Point mutations in a nanobody directed at a Clostridium PilZ domain-containing protein

The target was a PilZ domain-containing protein from Clostridium, modelled with the sequence: MKKSDYSNLSNRDSMFPKERRIRRRRKYDEQIKIVSRNIDKVDIEVTGVDISIYGIGFISDSNFEKDDILEMLFYYESITIPAIIEVTHSNLYDDGFFTGGKFIGMQNLYREILREFLDK

The starting nanobody, numbered sequentially rather than by an antibody scheme, was: EVQLLESGGGEVQPGGSLRLSCAASGFAISDSAMSWYRQAPGKQREWVSVIMILGITFYAESVKGRFTISRDNAKNTLYLQMSSLRAEDTAVYYCAKRGYGSERGPTYWGQGTLVTVKP

A model of the two together, with the target as the first chain:
């Protein structure tokens, strides 16, 4: 699947039902496994920085680019969550890169689990 | 060699259901995003649905709620369950594996299977 196919997918925002604009970002320093970058299978581990219901930030030795589509597995409170993000920015930061992305795919069960954890 | 073979097409009444299959060989279906596309006579091929490596699915708005993409990794087979079929769903349906490495990279396609929804 190409980046343009992801950009044209009509259901990205609808997989995350309309919610209040709550900016509840939490520290998130667990390891994240990236298993796909722009439909290419990869094996990259990165370290979380923060997370919200809308997105996730992480640091890595690898450079990512705006609009990259990443499939990832991340831990949150002992649950492994599969998700797809679209990279919004990736910037040089200390000895690596800080990358932020918005969730564009997550199964409803995991999305509700994440929302519950973030609301506590 | 990557090969994709669709089956399960046929004629169906409006409101009916069909299940399409795509037998894959030359790669493990679990290691690739897999898609369905369709092409109605005289129209451009359009994307219908995708299942990603981790199992997350997306659908074109026109089929959302009516079609379900799935796979059986043990049988190396991709499926499209179609329900509430309409005349506008009449098309040749193709499964596709995206090629590696490029927005313009090759997409591996099957030969297609015809779905006809009677008027």
């Amino acid at each position: 699947m190409k980046k343009s196919d992801y950009s044209n997918l009509s259901n990205r925002d609808s997989m995350f039902p309309k919610e209040r604009r709550i900016r509840r970002r939490r520290k998130y320093d667990e390891q994240i496994k990236i298993v796909s970058r722009n439909i290419d299978k990869v094996d990259i581990e990165v370290t979380g920085v923060d997370i919200s219901i809308y997105g996730i930030g992480f640091i890595s030795d690898s450079n990512f680019e705006k609009d990259d589509i990443l499939e990832m597995l991340f831990y949150y409170e002992s649950i492994t969550i599969p998700a797809i993000i679209e990279v919004t920015h990736s910037n040089l930061y200390d000895d690596g890169f800080f990358t932020g992305g918005k969730f564009i795919g997550m199964q409803n069960l995991y999305r509700e689990i994440l929302r519950e954890f973030l609301d506590k | 060699e990557v090969q994709l073979l669709e089956s399960g097409g046929g004629e169906v009444q409006p409101g009916g259901s069909l299940r399409l299959s795509c037998a894959a060989s030359g790669f493990a279906i679990s290691d690739s995003a897999m898609s369905w596309y369709r092409q109605a006579p005289g129209k451009q091929r359009e994307w219908v649905s995708v299942i990603m490596i981790l199992g997350i699915t997306f659908y074109a708005e026109s089929v959302k709620g009516r079609f379900t993409i799935s796979r059986d990794n043990a049988k190396n087979t991709l499926y499209l369950q179609m329900s509430s079929l309409r005349a506008e769903d009449t098309a040749v349906y193709y499964c596709a594996k995206r090629g590696y490495g490029s927005e313009r990279g090759p997409t591996y396609w099957g030969q297609g299977t015809l779905v006809t929804v009677k008027p």

All structures and binding outcomes described here were predicted by computation, and none was measured.

The first variant carried E103R, at a CDR3 glutamate that had no steady contact with the target. Relative to the starting design, E103R made the nanobody a poorer predicted binder. The complex could not be modelled with confidence, so no particular contact could be blamed for the cost of reversing the charge.

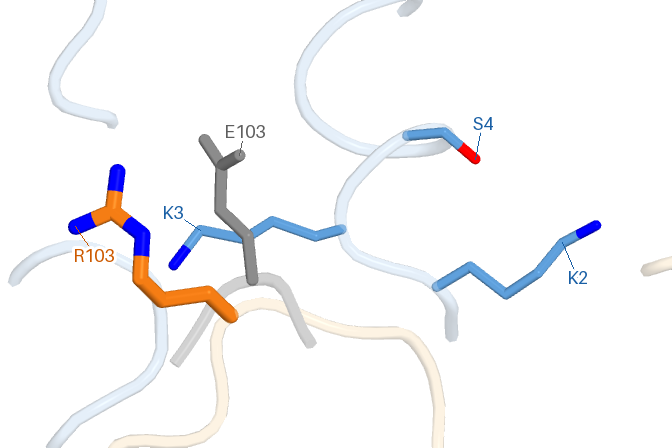
E103R with target K2, K3 and S4, showing the old side chain in gray, the new one in orange and target residues in blue. Each close-up shows one of several predicted models, with close polar atoms joined by dashes; only those that persist from model to model count as bonds in the text.

The mutation I53T altered a CDR2 isoleucine whose backbone hydrogen-bonded to target E71. Computed against the running best, still the starting design, the outcome was strongly negative for binding. No reliable pose emerged. Threonine retains the same backbone groups, so the loss probably came from its smaller, more polar side chain.

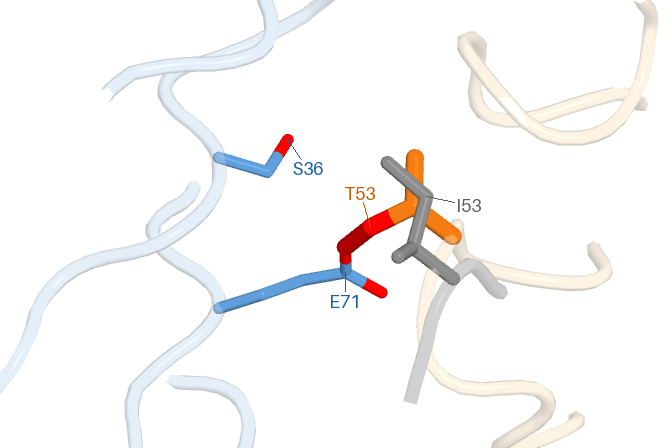
I53T with target S36 and E71.

I53N placed an amide side chain at the same position, again on the backbone that bonded to target E71. The change seemed to hurt predicted binding severely, and the nanobody's placement was uncertain. Together with I53T, this suggested that isoleucine helped hold CDR2 in a shape that small polar residues could not support.

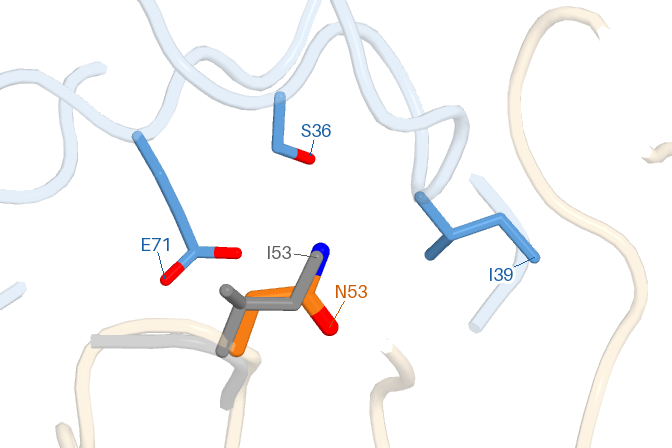
I53N, laid onto the earlier design's pose, with target S36, I39 and E71.

E103V put a small, branched hydrophobic residue in place of the non-contacting CDR3 glutamate. Relative to the running best, it made the nanobody a far poorer predicted binder. No dependable complex was obtained, but the result indicated that a substitution here could be harmful without adding a positive charge.

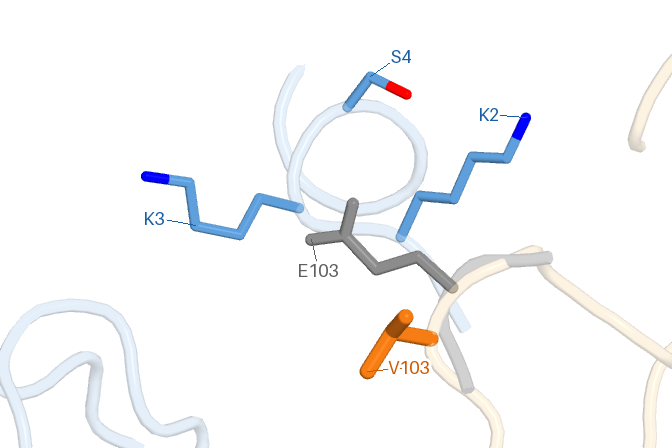
E103V with target K2, K3 and S4.

E103W exchanged that glutamate, which lacked a regular target partner, for a large aromatic residue. The computed outcome was strongly negative for binding, again without a trustworthy pose, and the starting design remained the running best. Glutamate may have supported the conformation of CDR3 or a favorable charge balance, although the contacts explained none of the three losses.

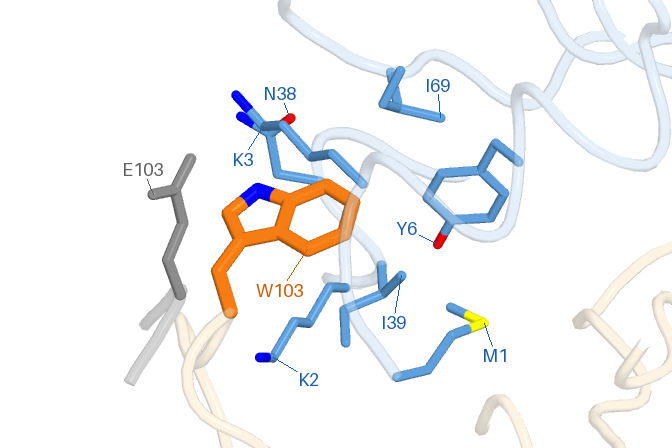
E103W with nearby target residues, including M1, Y6, I39 and I69.

In CDR2, M52F replaced a methionine that lay against target Y6, E71 and I84. The change seemed to help predicted binding and was carried forward. F52 kept target E71 and I84 and touched I39 in place of Y6. Elsewhere, nanobody A33, Y37 and R98 gained contacts with target I39, M1 and D40, respectively. The rigid ring probably filled the space between the target's isoleucines better than the flexible methionine had.

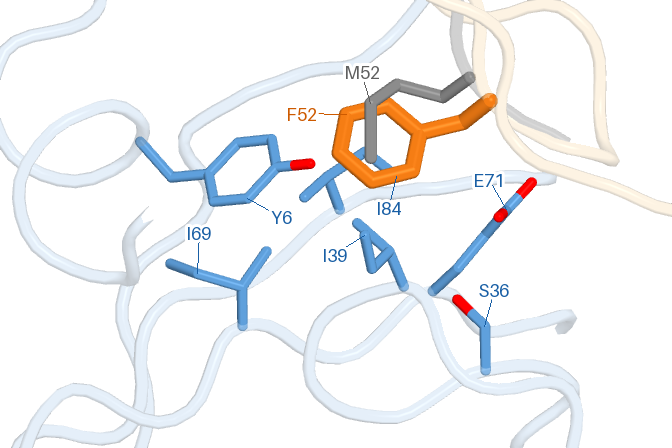
M52F with target Y6, S36, I39, I69, E71 and I84.

Y59W enlarged a CDR2 tyrosine that had no persistent target contact. Relative to the new running best, it gave a roughly equivalent predicted binder and was not retained. W59 formed backbone hydrogen bonds with target S10 and rested against N11, and neighboring nanobody residues also engaged this loop. However, nanobody Y37 and R98 lost their packing against target M1 and D40, so gains and losses may have cancelled.

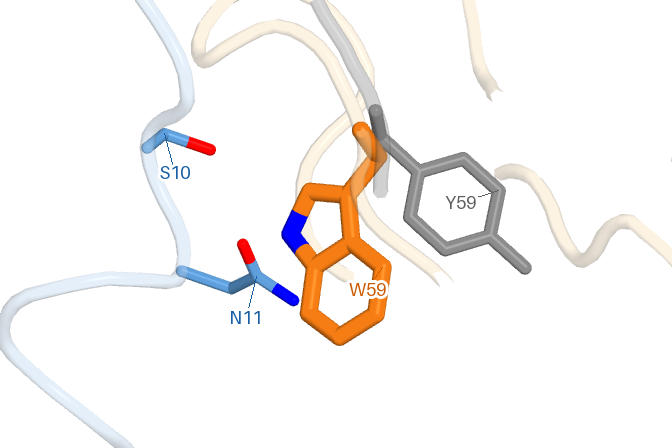
Y59W with target S10 and N11.

F58N removed a CDR2 ring that sat against target L9, I84, I104 and G105. Computed against the running best, the outcome was strongly negative for binding. The variant had no well-defined pose. A short polar amide was presumably a poor substitute for phenylalanine on this largely hydrophobic patch.

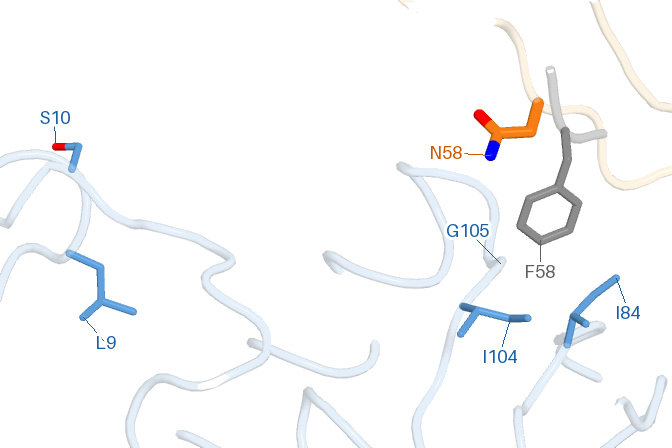
F58N with target L9, S10, I84, I104 and G105.

In CDR1, S32Y replaced a serine that did not consistently reach the target. The change seemed to help predicted binding greatly, and it joined M52F in the running best. Y32 lay against target K41, while nanobody G99 and G101 gained main-chain hydrogen bonds to the backbone of that lysine, and nanobody I53 met target V35. Aromatic rings pair well with the long lysine side chain, and this contact may have steadied the target loop against CDR3.

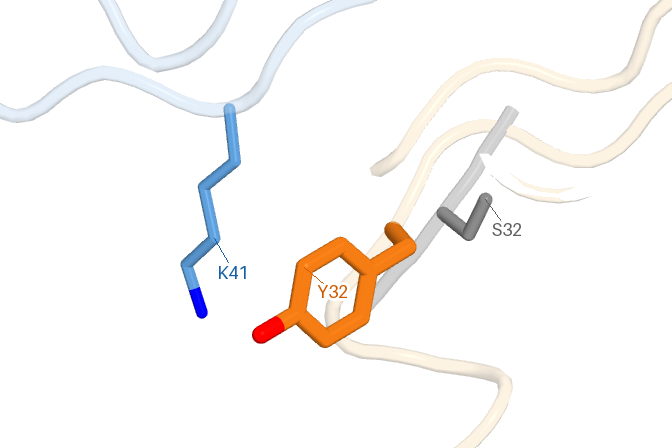
S32Y with target K41.

R98K changed a CDR3 arginine that touched target I39 and D40 and formed a salt bridge with the latter. Relative to the running best, it made the nanobody a far poorer predicted binder. K98 kept only the I39 contact, while nanobody F52 lost target I69 and nanobody G99 lost its bond to target K41. Positive charge alone appeared insufficient, perhaps because pairing with the aspartate required arginine's reach and flat guanidinium group.

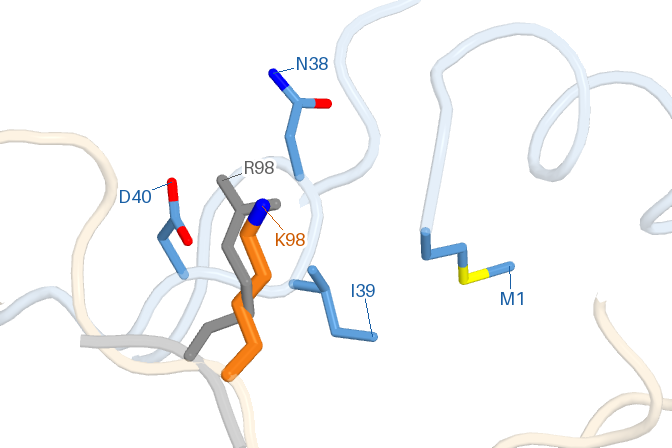
R98K with target M1, N38, I39 and D40.

G101E added an acidic side chain to the CDR3 glycine that bonded to the backbone of target K41. The computed outcome was negative for binding. E101 lost that bond and only grazed target D40, and nanobody F52 again parted from target I69. The loop may have needed glycine's flexibility, or the new carboxylate may have been repelled by D40.

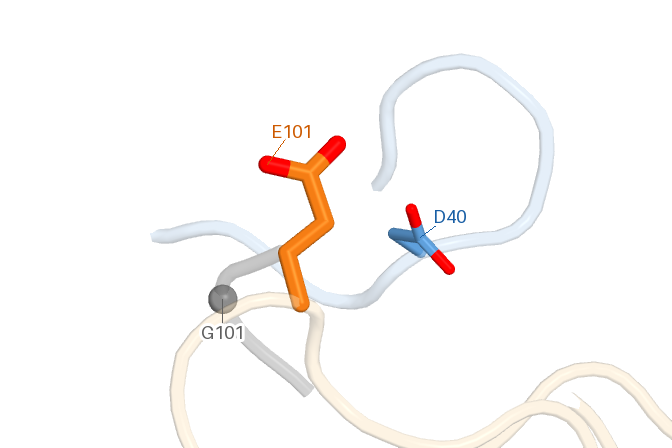
G101E with target D40, the earlier nanobody laid onto the new pose.

F58R introduced a long, charged side chain where phenylalanine now contacted target L9, I84 and I104. The change seemed to hurt predicted binding badly, and no convincing arrangement of the complex was found. Arginine offered bulk, but burying its charge among aliphatic side chains would probably have been costly.

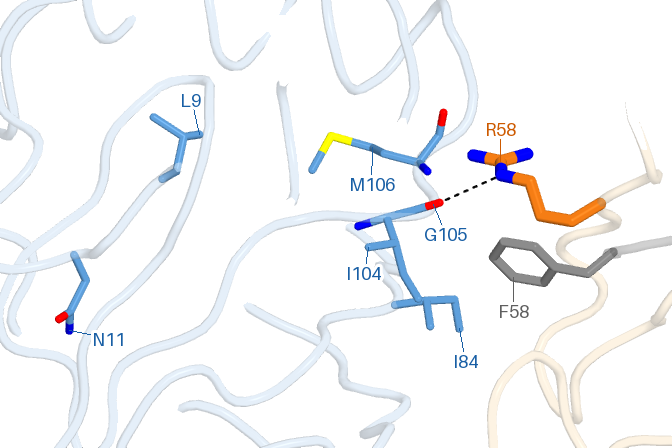
F58R with target L9, N11, I84, I104, G105 and M106.

F58V kept the position hydrophobic but removed the ring that covered target L9, I84 and I104. Relative to the running best, it gave a far poorer predicted binder. V58 touched target D5, Y6 and L9 and reached neither isoleucine. Nanobody K64 picked up target N8, but nanobody W47, F52 and I56 lost target L9, I69 and G105, respectively. All three substitutions thus pointed to a need for both size and nonpolar character.

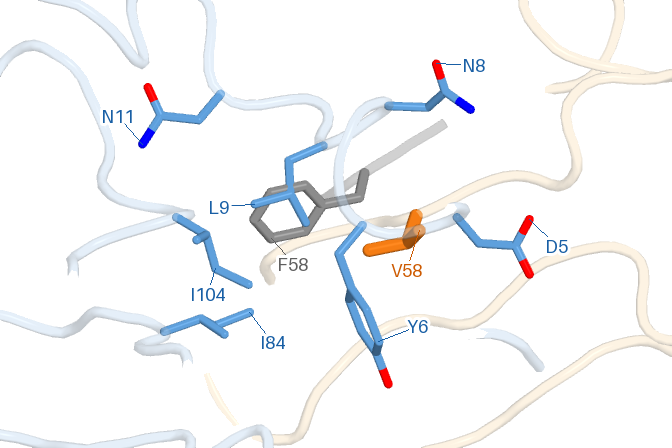
F58V with nearby target residues, including D5, Y6, L9, I84 and I104.

F52Y added a hydroxyl to the CDR2 ring that contacted target I39, I69, E71 and I84. Computed against the running best, the outcome was essentially flat for binding, and phenylalanine was kept. Y52 retained all of these partners except I69, which suggested that the shared ring provided the useful packing.

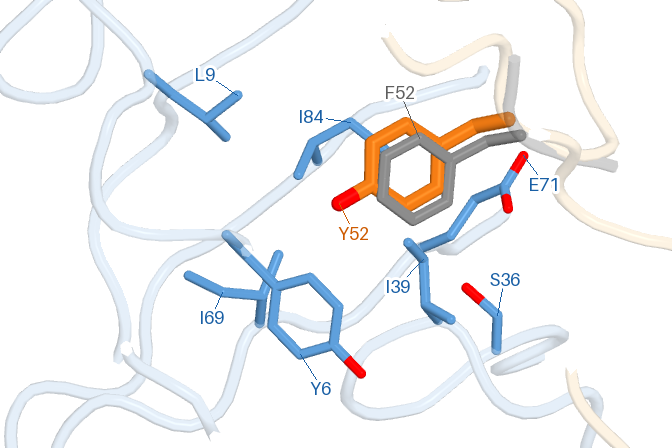
F52Y with nearby target residues, including I39, I69, E71 and I84.

P106R replaced a CDR3 proline that had no stable contact with the target. The change seemed to help predicted binding and entered the running best. R106 made no steady contact either. Nanobody F52 lost target I69, and the backbone bonds from nanobody G99 and G101 to target K41 disappeared, so the contacts did not explain the gain. An indirect effect on loop shape or charge was possible.

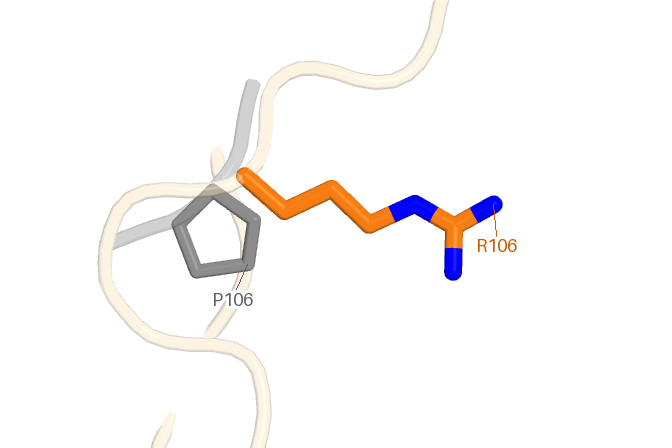
P106R, with no target residue close enough to be drawn.

I53F enlarged the CDR2 isoleucine, which by then touched target V35 and K41 as well as bonding to E71. Relative to the running best, it made the nanobody a far poorer predicted binder. F53 kept V35 and the E71 bond but lost K41, while nanobody F52 and I56 lost target Y6 and P82, respectively. The ring probably displaced its neighbors, implying that isoleucine's shape mattered along with its hydrophobicity.

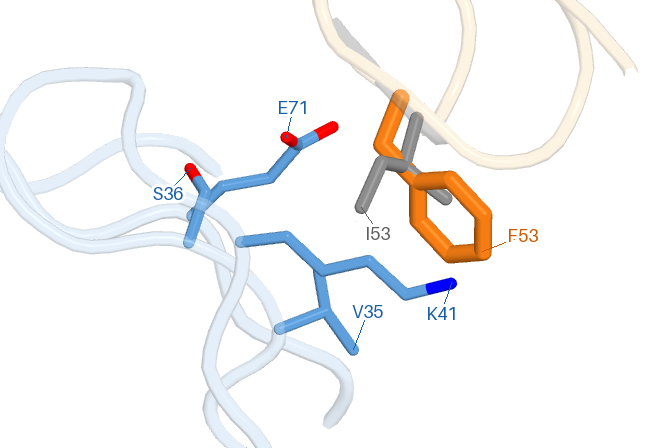
I53F with target V35, S36, K41 and E71.

The best design overall carried S32Y/M52F/P106R and ranked far above the starting design in predicted binding. Its sequence was: EVQLLESGGGEVQPGGSLRLSCAASGFAISDYAMSWYRQAPGKQREWVSVIFILGITFYAESVKGRFTISRDNAKNTLYLQMSSLRAEDTAVYYCAKRGYGSERGRTYWGQGTLVTVKP

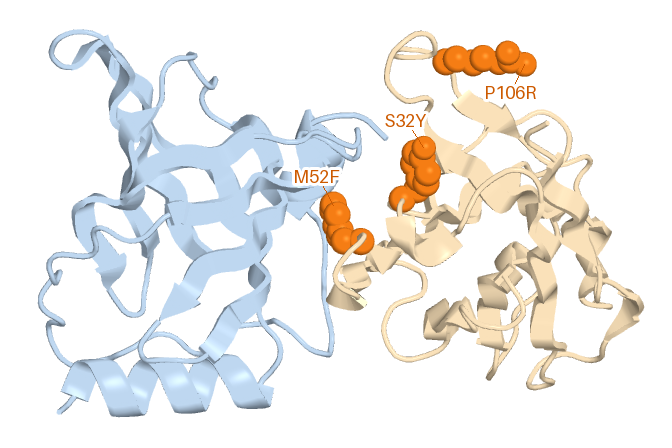
The final complex, with the target in pale blue, the nanobody in pale orange and the side chains that differ from the start as orange spheres.

Taken together, the predictions favored a hydrophobic CDR2 laid across the target's strands. This meant phenylalanine or tyrosine at position 52 against target I39 and I84, isoleucine at 53 beside target V35, and phenylalanine at 58 over target L9, I84 and I104. Nanobody L54 and I56 extended this surface and framework Y37 and W47 met target M1, although none of the four was varied. The backbone at positions 53 and 54 hydrogen-bonded to target E71.

At the target loop from I39 to K41, the predictions favored tyrosine at nanobody position 32 for K41 and arginine at 98 for D40. They also preferred glycine at 101, glutamate at 103 and arginine at 106, none of which steadily touched the target in the final complex. They disfavored small polar residues or phenylalanine at 53, removal of the ring at 58, lysine at 98, glutamate at 101 and every replacement tried at 103.